# Designing a nanobody against a bacterial DUF2188 protein

The target was a bacterial DUF2188 domain-containing protein.

Target sequence: MSKNIHITPREKGWAVKIEGNQKASKVLPTQQEAIEAGRQKAKDNHSELLIHSKDGKINRRDSFGNDNFPPRG

Starting nanobody, numbered sequentially along the chain: QVQLVESGGGMVQPGGSLRLSCAASGFTFDTDYDSWVRRAPGKGPEWVSVILYDGGFISYADSVEGRFTISRDNAKNTLYLQMNSLKPEDTALYYCARDEQYGRPSIRYWGQGTQVTVSS

The predicted pose of the binder on its target:
Amino acid sequence: MSKNIHITPREKGWAVKIEGNQKASKVLPTQQEAIEAGRQKAKDNHSELLIHSKDGKINRRDSFGNDNFPPRG
Amino acid sequence: QVQLVESGGGMVQPGGSLRLSCAASGFTFDTDYDSWVRRAPGKGPEWVSVILYDGGFISYADSVEGRFTISRDNAKNTLYLQMNSLKPEDTALYYCARDEQYGRPSIRYWGQGTQVTVSS
Repeated sequence: MSKNIHITPREKGWAVKIEGNQKASKVLPTQQEAIEAGRQKAKDNHSELLIHSKDGKINRRDSFGNDNFPPRG
Repeated sequence: QVQLVESGGGMVQPGGSLRLSCAASGFTFDTDYDSWVRRAPGKGPEWVSVILYDGGFISYADSVEGRFTISRDNAKNTLYLQMNSLKPEDTALYYCARDEQYGRPSIRYWGQGTQVTVSS
């Protein structure tokens, strides 16, 4: 299974976390900075970048490995 | 066809504990993310926790880390949130959500919510 990359909110900043790792790879001051760092990791892992907002939304950005998902019916 | 039903809410004193359940029906995808999200009175939604279907990723909001534990029982297709050391600021309507990873765009399913009230 490809390891997805998660951008999760912190009280101060935003964490970049790789599935399977307990510790964040990075904690960055802004969401945009964390997203950019996470995009490169997702690309390297051929996986997805999942962005968790403080209000509970999860946004998926650019699949770098599973491009042939079935269309929504 | 996917349905999520929360239960286990109620009134509890500060320092107390509750366990919320979220029963899922329909079927399961092997890459689903399940979340707890809460809405306190007068506030917008706040992410609480997320778990990958196999437990390979778990994360918590800073405000609940160390006090809440998310888990999943795949045999029962049920998501749990164990809430310990409850505080008045944990008072909220708690929703479970499932993020189906298949499909473009991705689909999120919500439960109806269960009320947690922490007061002396």

All structures and effects on binding described here were computed with a model, not measured.

## Trial 1: Y33T

The CDR1 mutation Y33T made the modelled interaction much weaker than that of the starting design, which remained the parent. Binder Tyr33 had hydrogen-bonded to target Asn4 and Glu19 while resting against His6 and Leu50. With threonine, the nanobody could not be placed reliably. Threonine kept a hydroxyl group, so the loss suggested that tyrosine's reach and broad ring mattered.

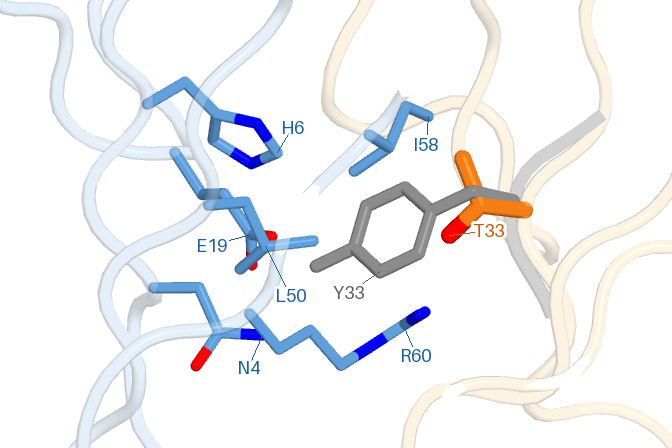
Y33T overlaid on the parent's pose, with the old side chain in gray, the new one in orange, and target residues including Asn4, His6, Glu19 and Leu50 in blue. These views use one predicted model apiece and draw its polar contacts as dashes; the description keeps to bonds found in a majority of the models.

## Trial 2: L52N

L52N, in CDR2, had a negative predicted effect and was dropped. Binder Leu52 had only grazed target Glu19, yet a polar side chain of similar size left the binding pose uncertain. So light a contact did not explain the loss.

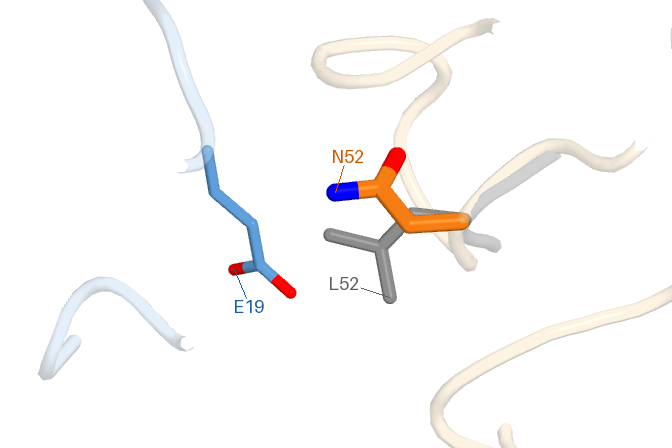
L52N overlaid on the parent's pose beside target Glu19.

## Trial 3: F57K

With F57K in CDR2, the nanobody was far less likely to bind, by the model. The ring of binder Phe57 had lain against target His6, Lys17 and Glu19, whereas the variant had no dependable pose. Lysine might have paired with Glu19, but it removed a flat packing surface and probably brought positive charge near Lys17. The parent stood.

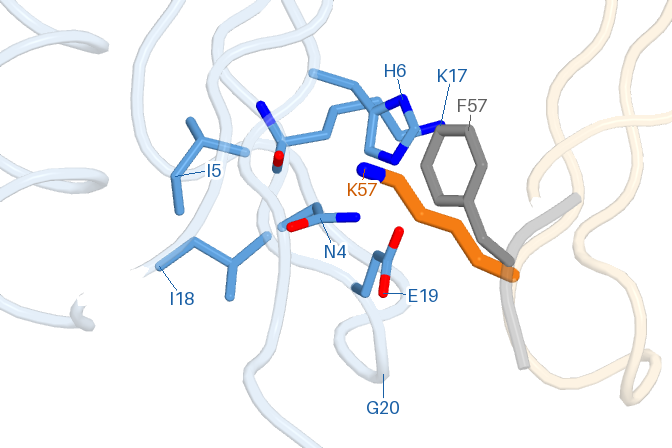
F57K on the parent's pose, with target His6, Lys17, Glu19 and their neighbors.

## Trial 4: F57N

At the same position, F57N had a strongly negative predicted effect and was also discarded. The model could not settle on a complex. Because neutral asparagine also fared badly, charge alone was an unlikely explanation. Both replacements lacked the aromatic ring that had covered target His6, Lys17 and Glu19.

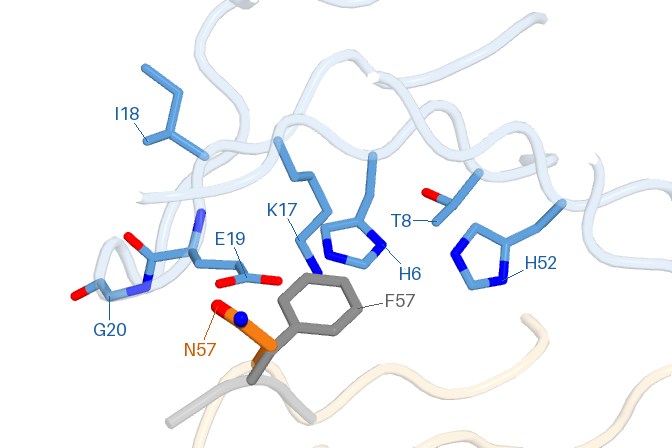
F57N on the parent's pose, among target residues including His6, Lys17 and Glu19.

## Trial 5: V50Q

V50Q, in CDR2, greatly weakened the modelled interaction, so valine stayed. Binder Val50 had sat against target His52, and no trustworthy contacts could be assigned to glutamine. A compact nonpolar side chain probably suited this spot better than a longer amide, which needs hydrogen-bond partners when shielded from water.

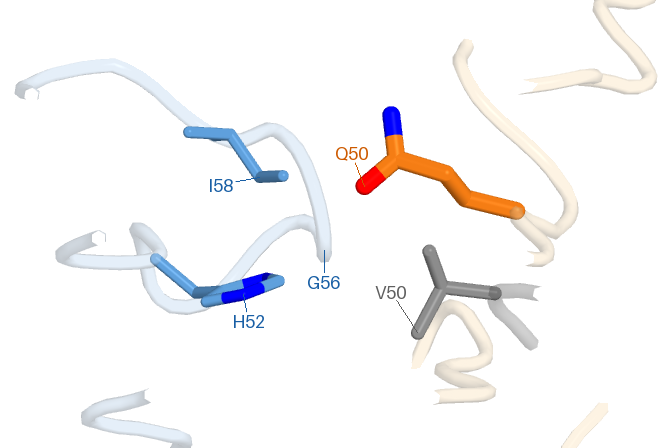
V50Q with target His52, Gly56 and Ile58.

## Trial 6: G56Y

The model rated the CDR2 variant G56Y less likely to bind than the parent, and it was set aside. Binder Gly56 had formed a main-chain hydrogen bond with the backbone of target Gly20. The variant's placement was doubtful, but a bulky ring may have obstructed that close approach or disfavored a loop shape open to glycine.

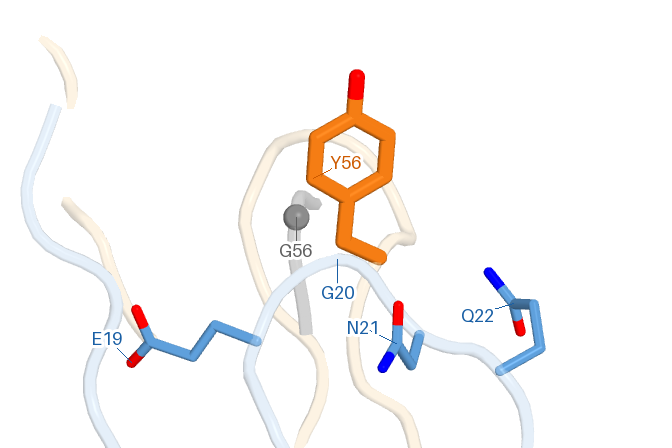
G56Y beside target Glu19, Gly20, Asn21 and Gln22.

## Trial 7: L52Y

The predicted effect of L52Y was large and negative. Binder Leu52 had made only a glancing contact with target Glu19, and tyrosine gave no reliable arrangement of the two proteins. The larger, more polar side chain may have disturbed CDR2, although the contacts did not establish this. Leucine was retained.

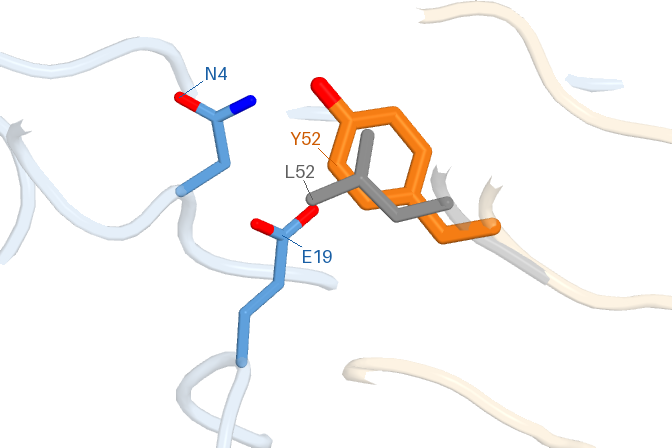
L52Y with target Asn4 and Glu19.

## Trial 8: L52H

L52H weakened the modelled interaction and was not kept. Histidine could in principle have hydrogen-bonded to target Glu19, but no credible pose emerged. With asparagine, tyrosine and histidine all disfavored, the aliphatic shape of binder Leu52 seemed to matter beyond its slight target contact, perhaps by supporting neighboring binder residues.

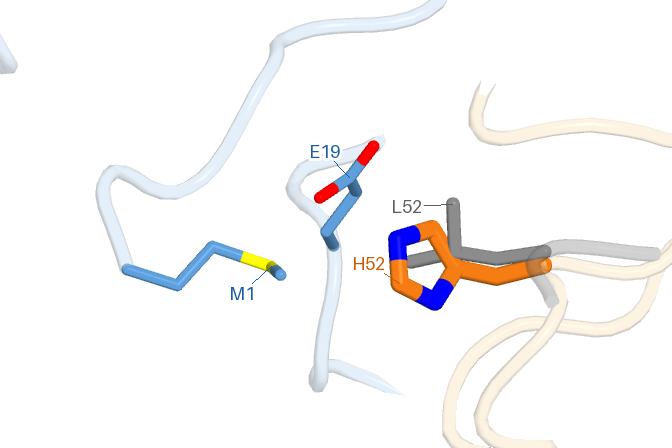
L52H overlaid on the parent's pose near target Met1 and Glu19.

## Trial 9: S106T

S106T, in CDR3, left the modelled interaction essentially unchanged. Binder Ser106 and its threonine replacement both just brushed target Arg60, so the extra methyl group apparently added nothing useful. The parent kept serine.

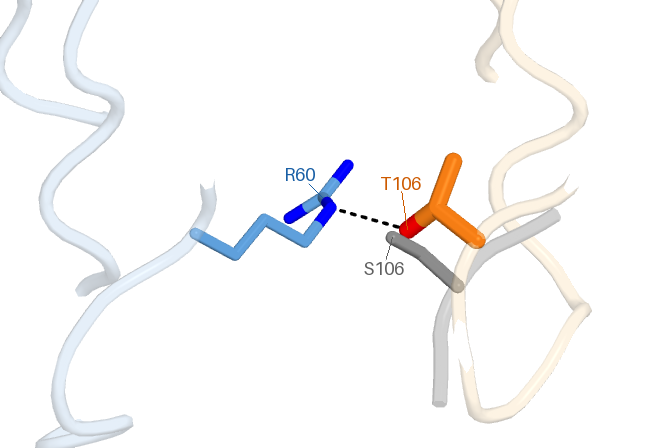
S106T beside target Arg60.

## Trial 10: D99I

The CDR3 mutation D99I made binding less likely, by the model, and was rejected. Binder Asp99 had been in marginal contact with target Ile58. A nonpolar replacement was chemically plausible there, but the variant could not be positioned with confidence. Isoleucine's branching next to the backbone may have fitted poorly in this parent's loop.

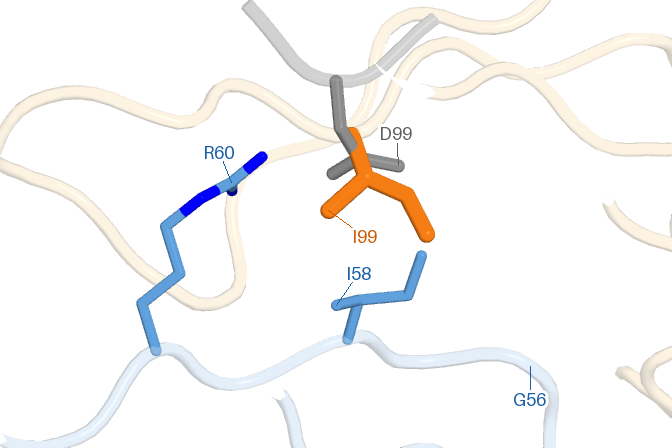
D99I on the parent's pose with target Gly56, Ile58 and Arg60.

## Trial 11: R104F

For R104F, also in CDR3, the predicted effect was negative, and arginine stayed. Binder Arg104 had skimmed target Phe69 and Arg72. A phenyl ring can stack against either kind of side chain, but the variant's pose was too uncertain to show this. The faint original contacts left the loss unexplained.

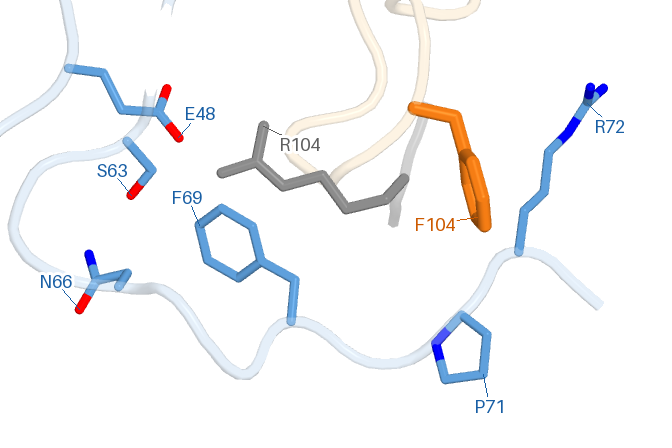
R104F on the parent's pose, with target residues including Glu48, Phe69 and Arg72.

## Trial 12: R108E

Reversing a CDR3 charge with R108E made the modelled interaction far weaker. Binder Arg108 had hydrogen-bonded to the backbone of target Gly56, while the variant lacked a well-defined pose. Glutamate's carboxylate cannot donate a hydrogen bond to a backbone carbonyl, which suggested that this position needed a donor. The parent was unchanged.

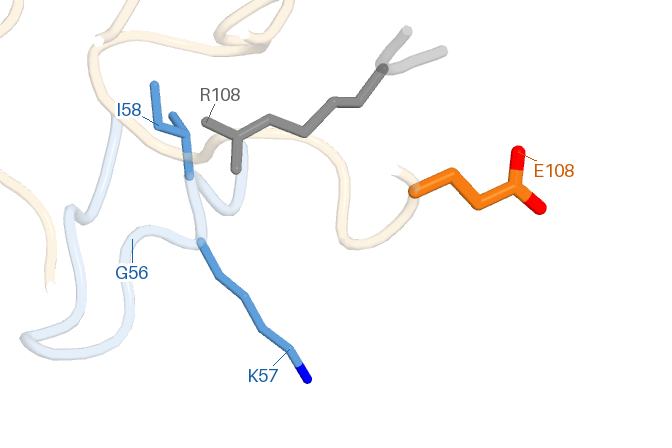
R108E on the parent's pose beside target Gly56, Lys57 and Ile58.

## Trial 13: V50D and L52S

Together, the CDR2 mutations V50D and L52S left the nanobody much less likely to bind, by the model, and neither was kept. Binder Val50 had pressed against target His52, with Leu52 at the fringe of target Glu19. The double variant gave no convincing complex. The result agreed with the earlier losses from polar replacements at both positions, but the blame could not be divided.

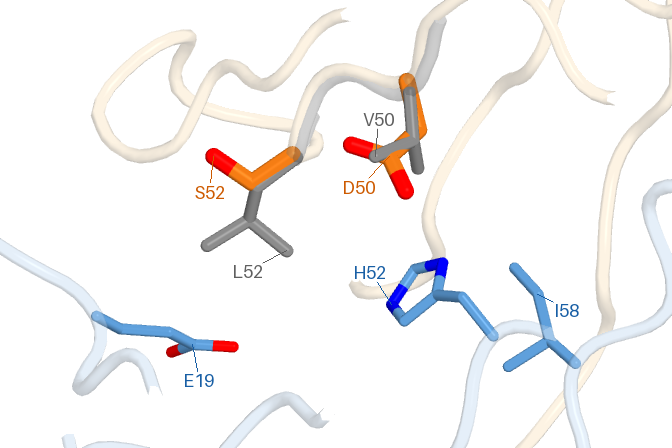
V50D and L52S on the parent's pose with target Glu19, His52 and Ile58.

## Trial 14: I107V

I107V, in CDR3, had a roughly neutral predicted effect and was not carried forward. Neither side chain made a consistent contact with the target. A hydrogen bond appeared elsewhere, between binder Tyr33 and target His6, without any evident benefit.

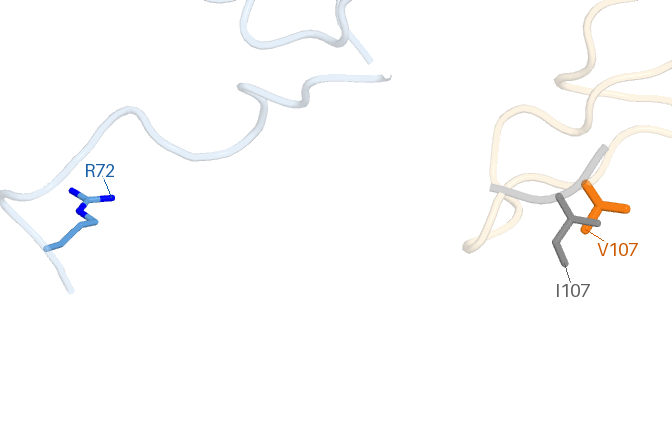
I107V with target Arg72.

## Trial 15: Q101R

With Q101R in CDR3, the modelled interaction got stronger, and the variant became the parent. Binder Gln101 had scarcely reached target Glu48 and Arg60. Arginine formed a salt bridge with Glu48 and lay against Arg60, despite their like charges.

The pose also shifted, adding a salt bridge from binder Asp32 to target Arg60 and a hydrogen bond from binder Tyr33 to target His6. The gain may therefore have reflected both the long, charged side chain and the wider rearrangement.

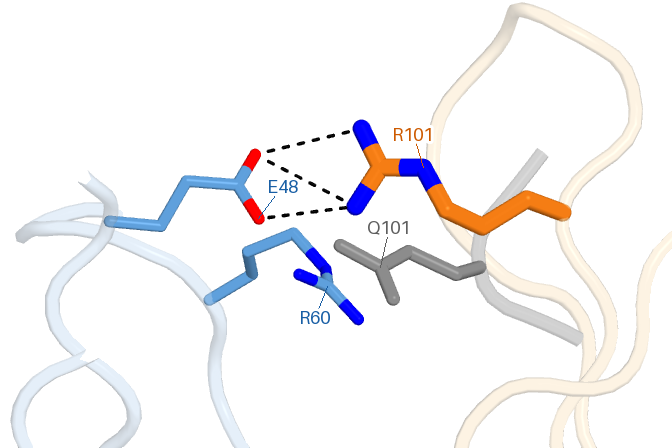
Q101R with target Glu48 and Arg60, the earlier binder overlaid on the new pose.

## Trial 16: D99L

Adding D99L to the Q101R parent had a positive predicted effect, and both mutations were carried forward. Where binder Asp99 had hardly met target Ile58, leucine nestled against Ile58 and Arg60. Binder Trp47 gained contact with target Thr8, and binder Arg104 settled against the similarly charged target Arg60. Binder Arg101 lost both its salt bridge to target Glu48 and its proximity to the charge of Arg60, while the hydrogen bond from binder Tyr33 to target His6 disappeared.

Nonpolar packing was the likeliest source of the gain, and the Glu48 salt bridge appeared dispensable. Isoleucine had fared worse here in trial 10, but both the branching and the parent differed, so either could have accounted for the contrast.

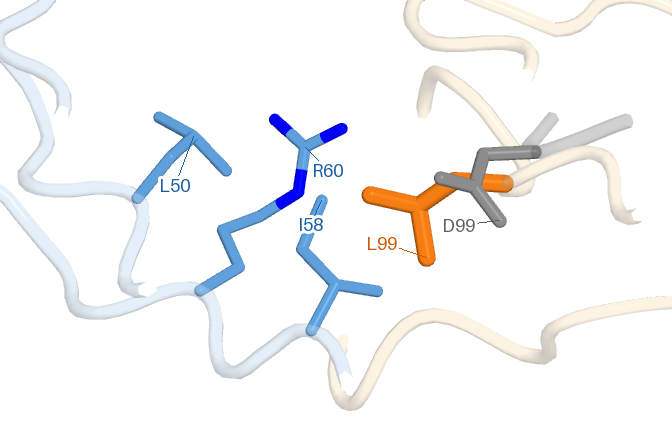
D99L with target Leu50, Ile58 and Arg60.

## Trial 17: L99F and R108Q

The paired CDR3 mutations L99F and R108Q made the nanobody more likely to bind, by the model, and both were kept. Binder Phe99 preserved leucine's contacts with target Ile58 and Arg60 and extended to Leu50. Binder Gln108 retained the hydrogen bond to the backbone of target Gly56, and traded arginine's packing against Ile58 for a hydrogen bond to that residue's backbone.

The main chain of binder Arg101 and Gly103 also gained hydrogen bonds to target Arg60, which lost its salt bridge with binder Asp32. A broader nonpolar surface and an amide able to donate and accept hydrogen bonds could each have helped, but neither mutation was tested alone.

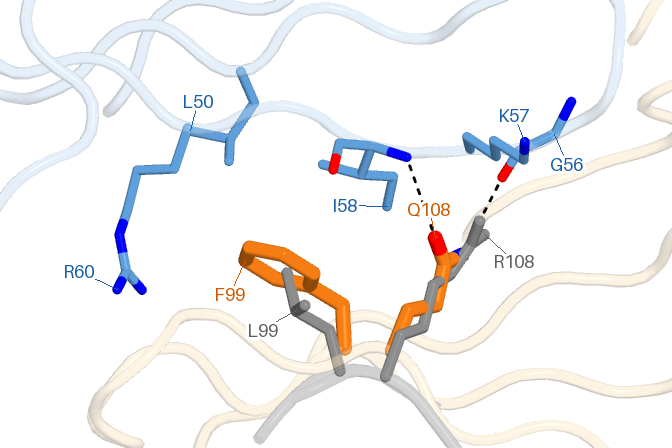
L99F and R108Q with target Leu50, Gly56, Lys57, Ile58 and Arg60.

## The final design and what the target favored

The best design carried D99F, Q101R and R108Q. Its modelled interaction was far stronger than the starting nanobody's, although the interface was predicted with only moderate confidence.

Final sequence: QVQLVESGGGMVQPGGSLRLSCAASGFTFDTDYDSWVRRAPGKGPEWVSVILYDGGFISYADSVEGRFTISRDNAKNTLYLQMNSLKPEDTALYYCARFERYGRPSIQYWGQGTQVTVSS

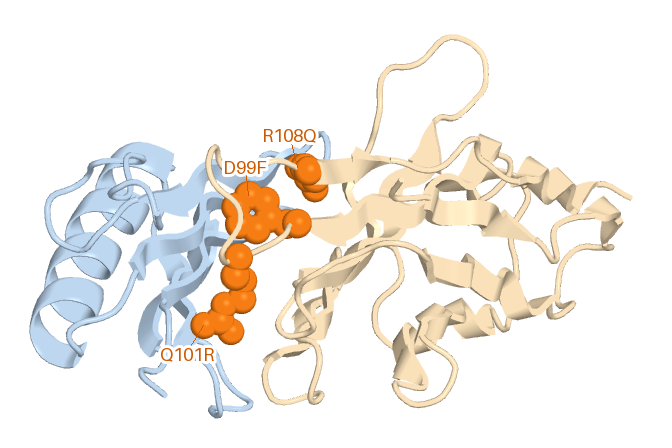
The whole final complex, with the target in pale blue, the binder in pale orange, and side chains that differ from the start as orange spheres.

The predictions favored keeping the binder's aromatic Tyr33 and Phe57 against the target patch around His6 and Glu19. In CDR2 they also favored compact, nonpolar Val50, aliphatic Leu52, and Gly56 for a close backbone approach. Binder framework residues Pro45, Trp47 and Asp62 contacted the target too, the last through a salt bridge with Arg10, but were never varied.

In CDR3, the preferred combination placed a large nonpolar side chain at position 99 against target Leu50, Ile58 and Arg60, arginine at 101, and a hydrogen-bond donor at 108 facing the target backbone. Conservative changes at binder positions 106 and 107 made little difference. The changes to avoid, by the model, were removing the rings at 33 and 57, adding polarity at 50 or 52, adding bulk at 56, replacing Arg104 with phenylalanine, and putting a negative charge at 108.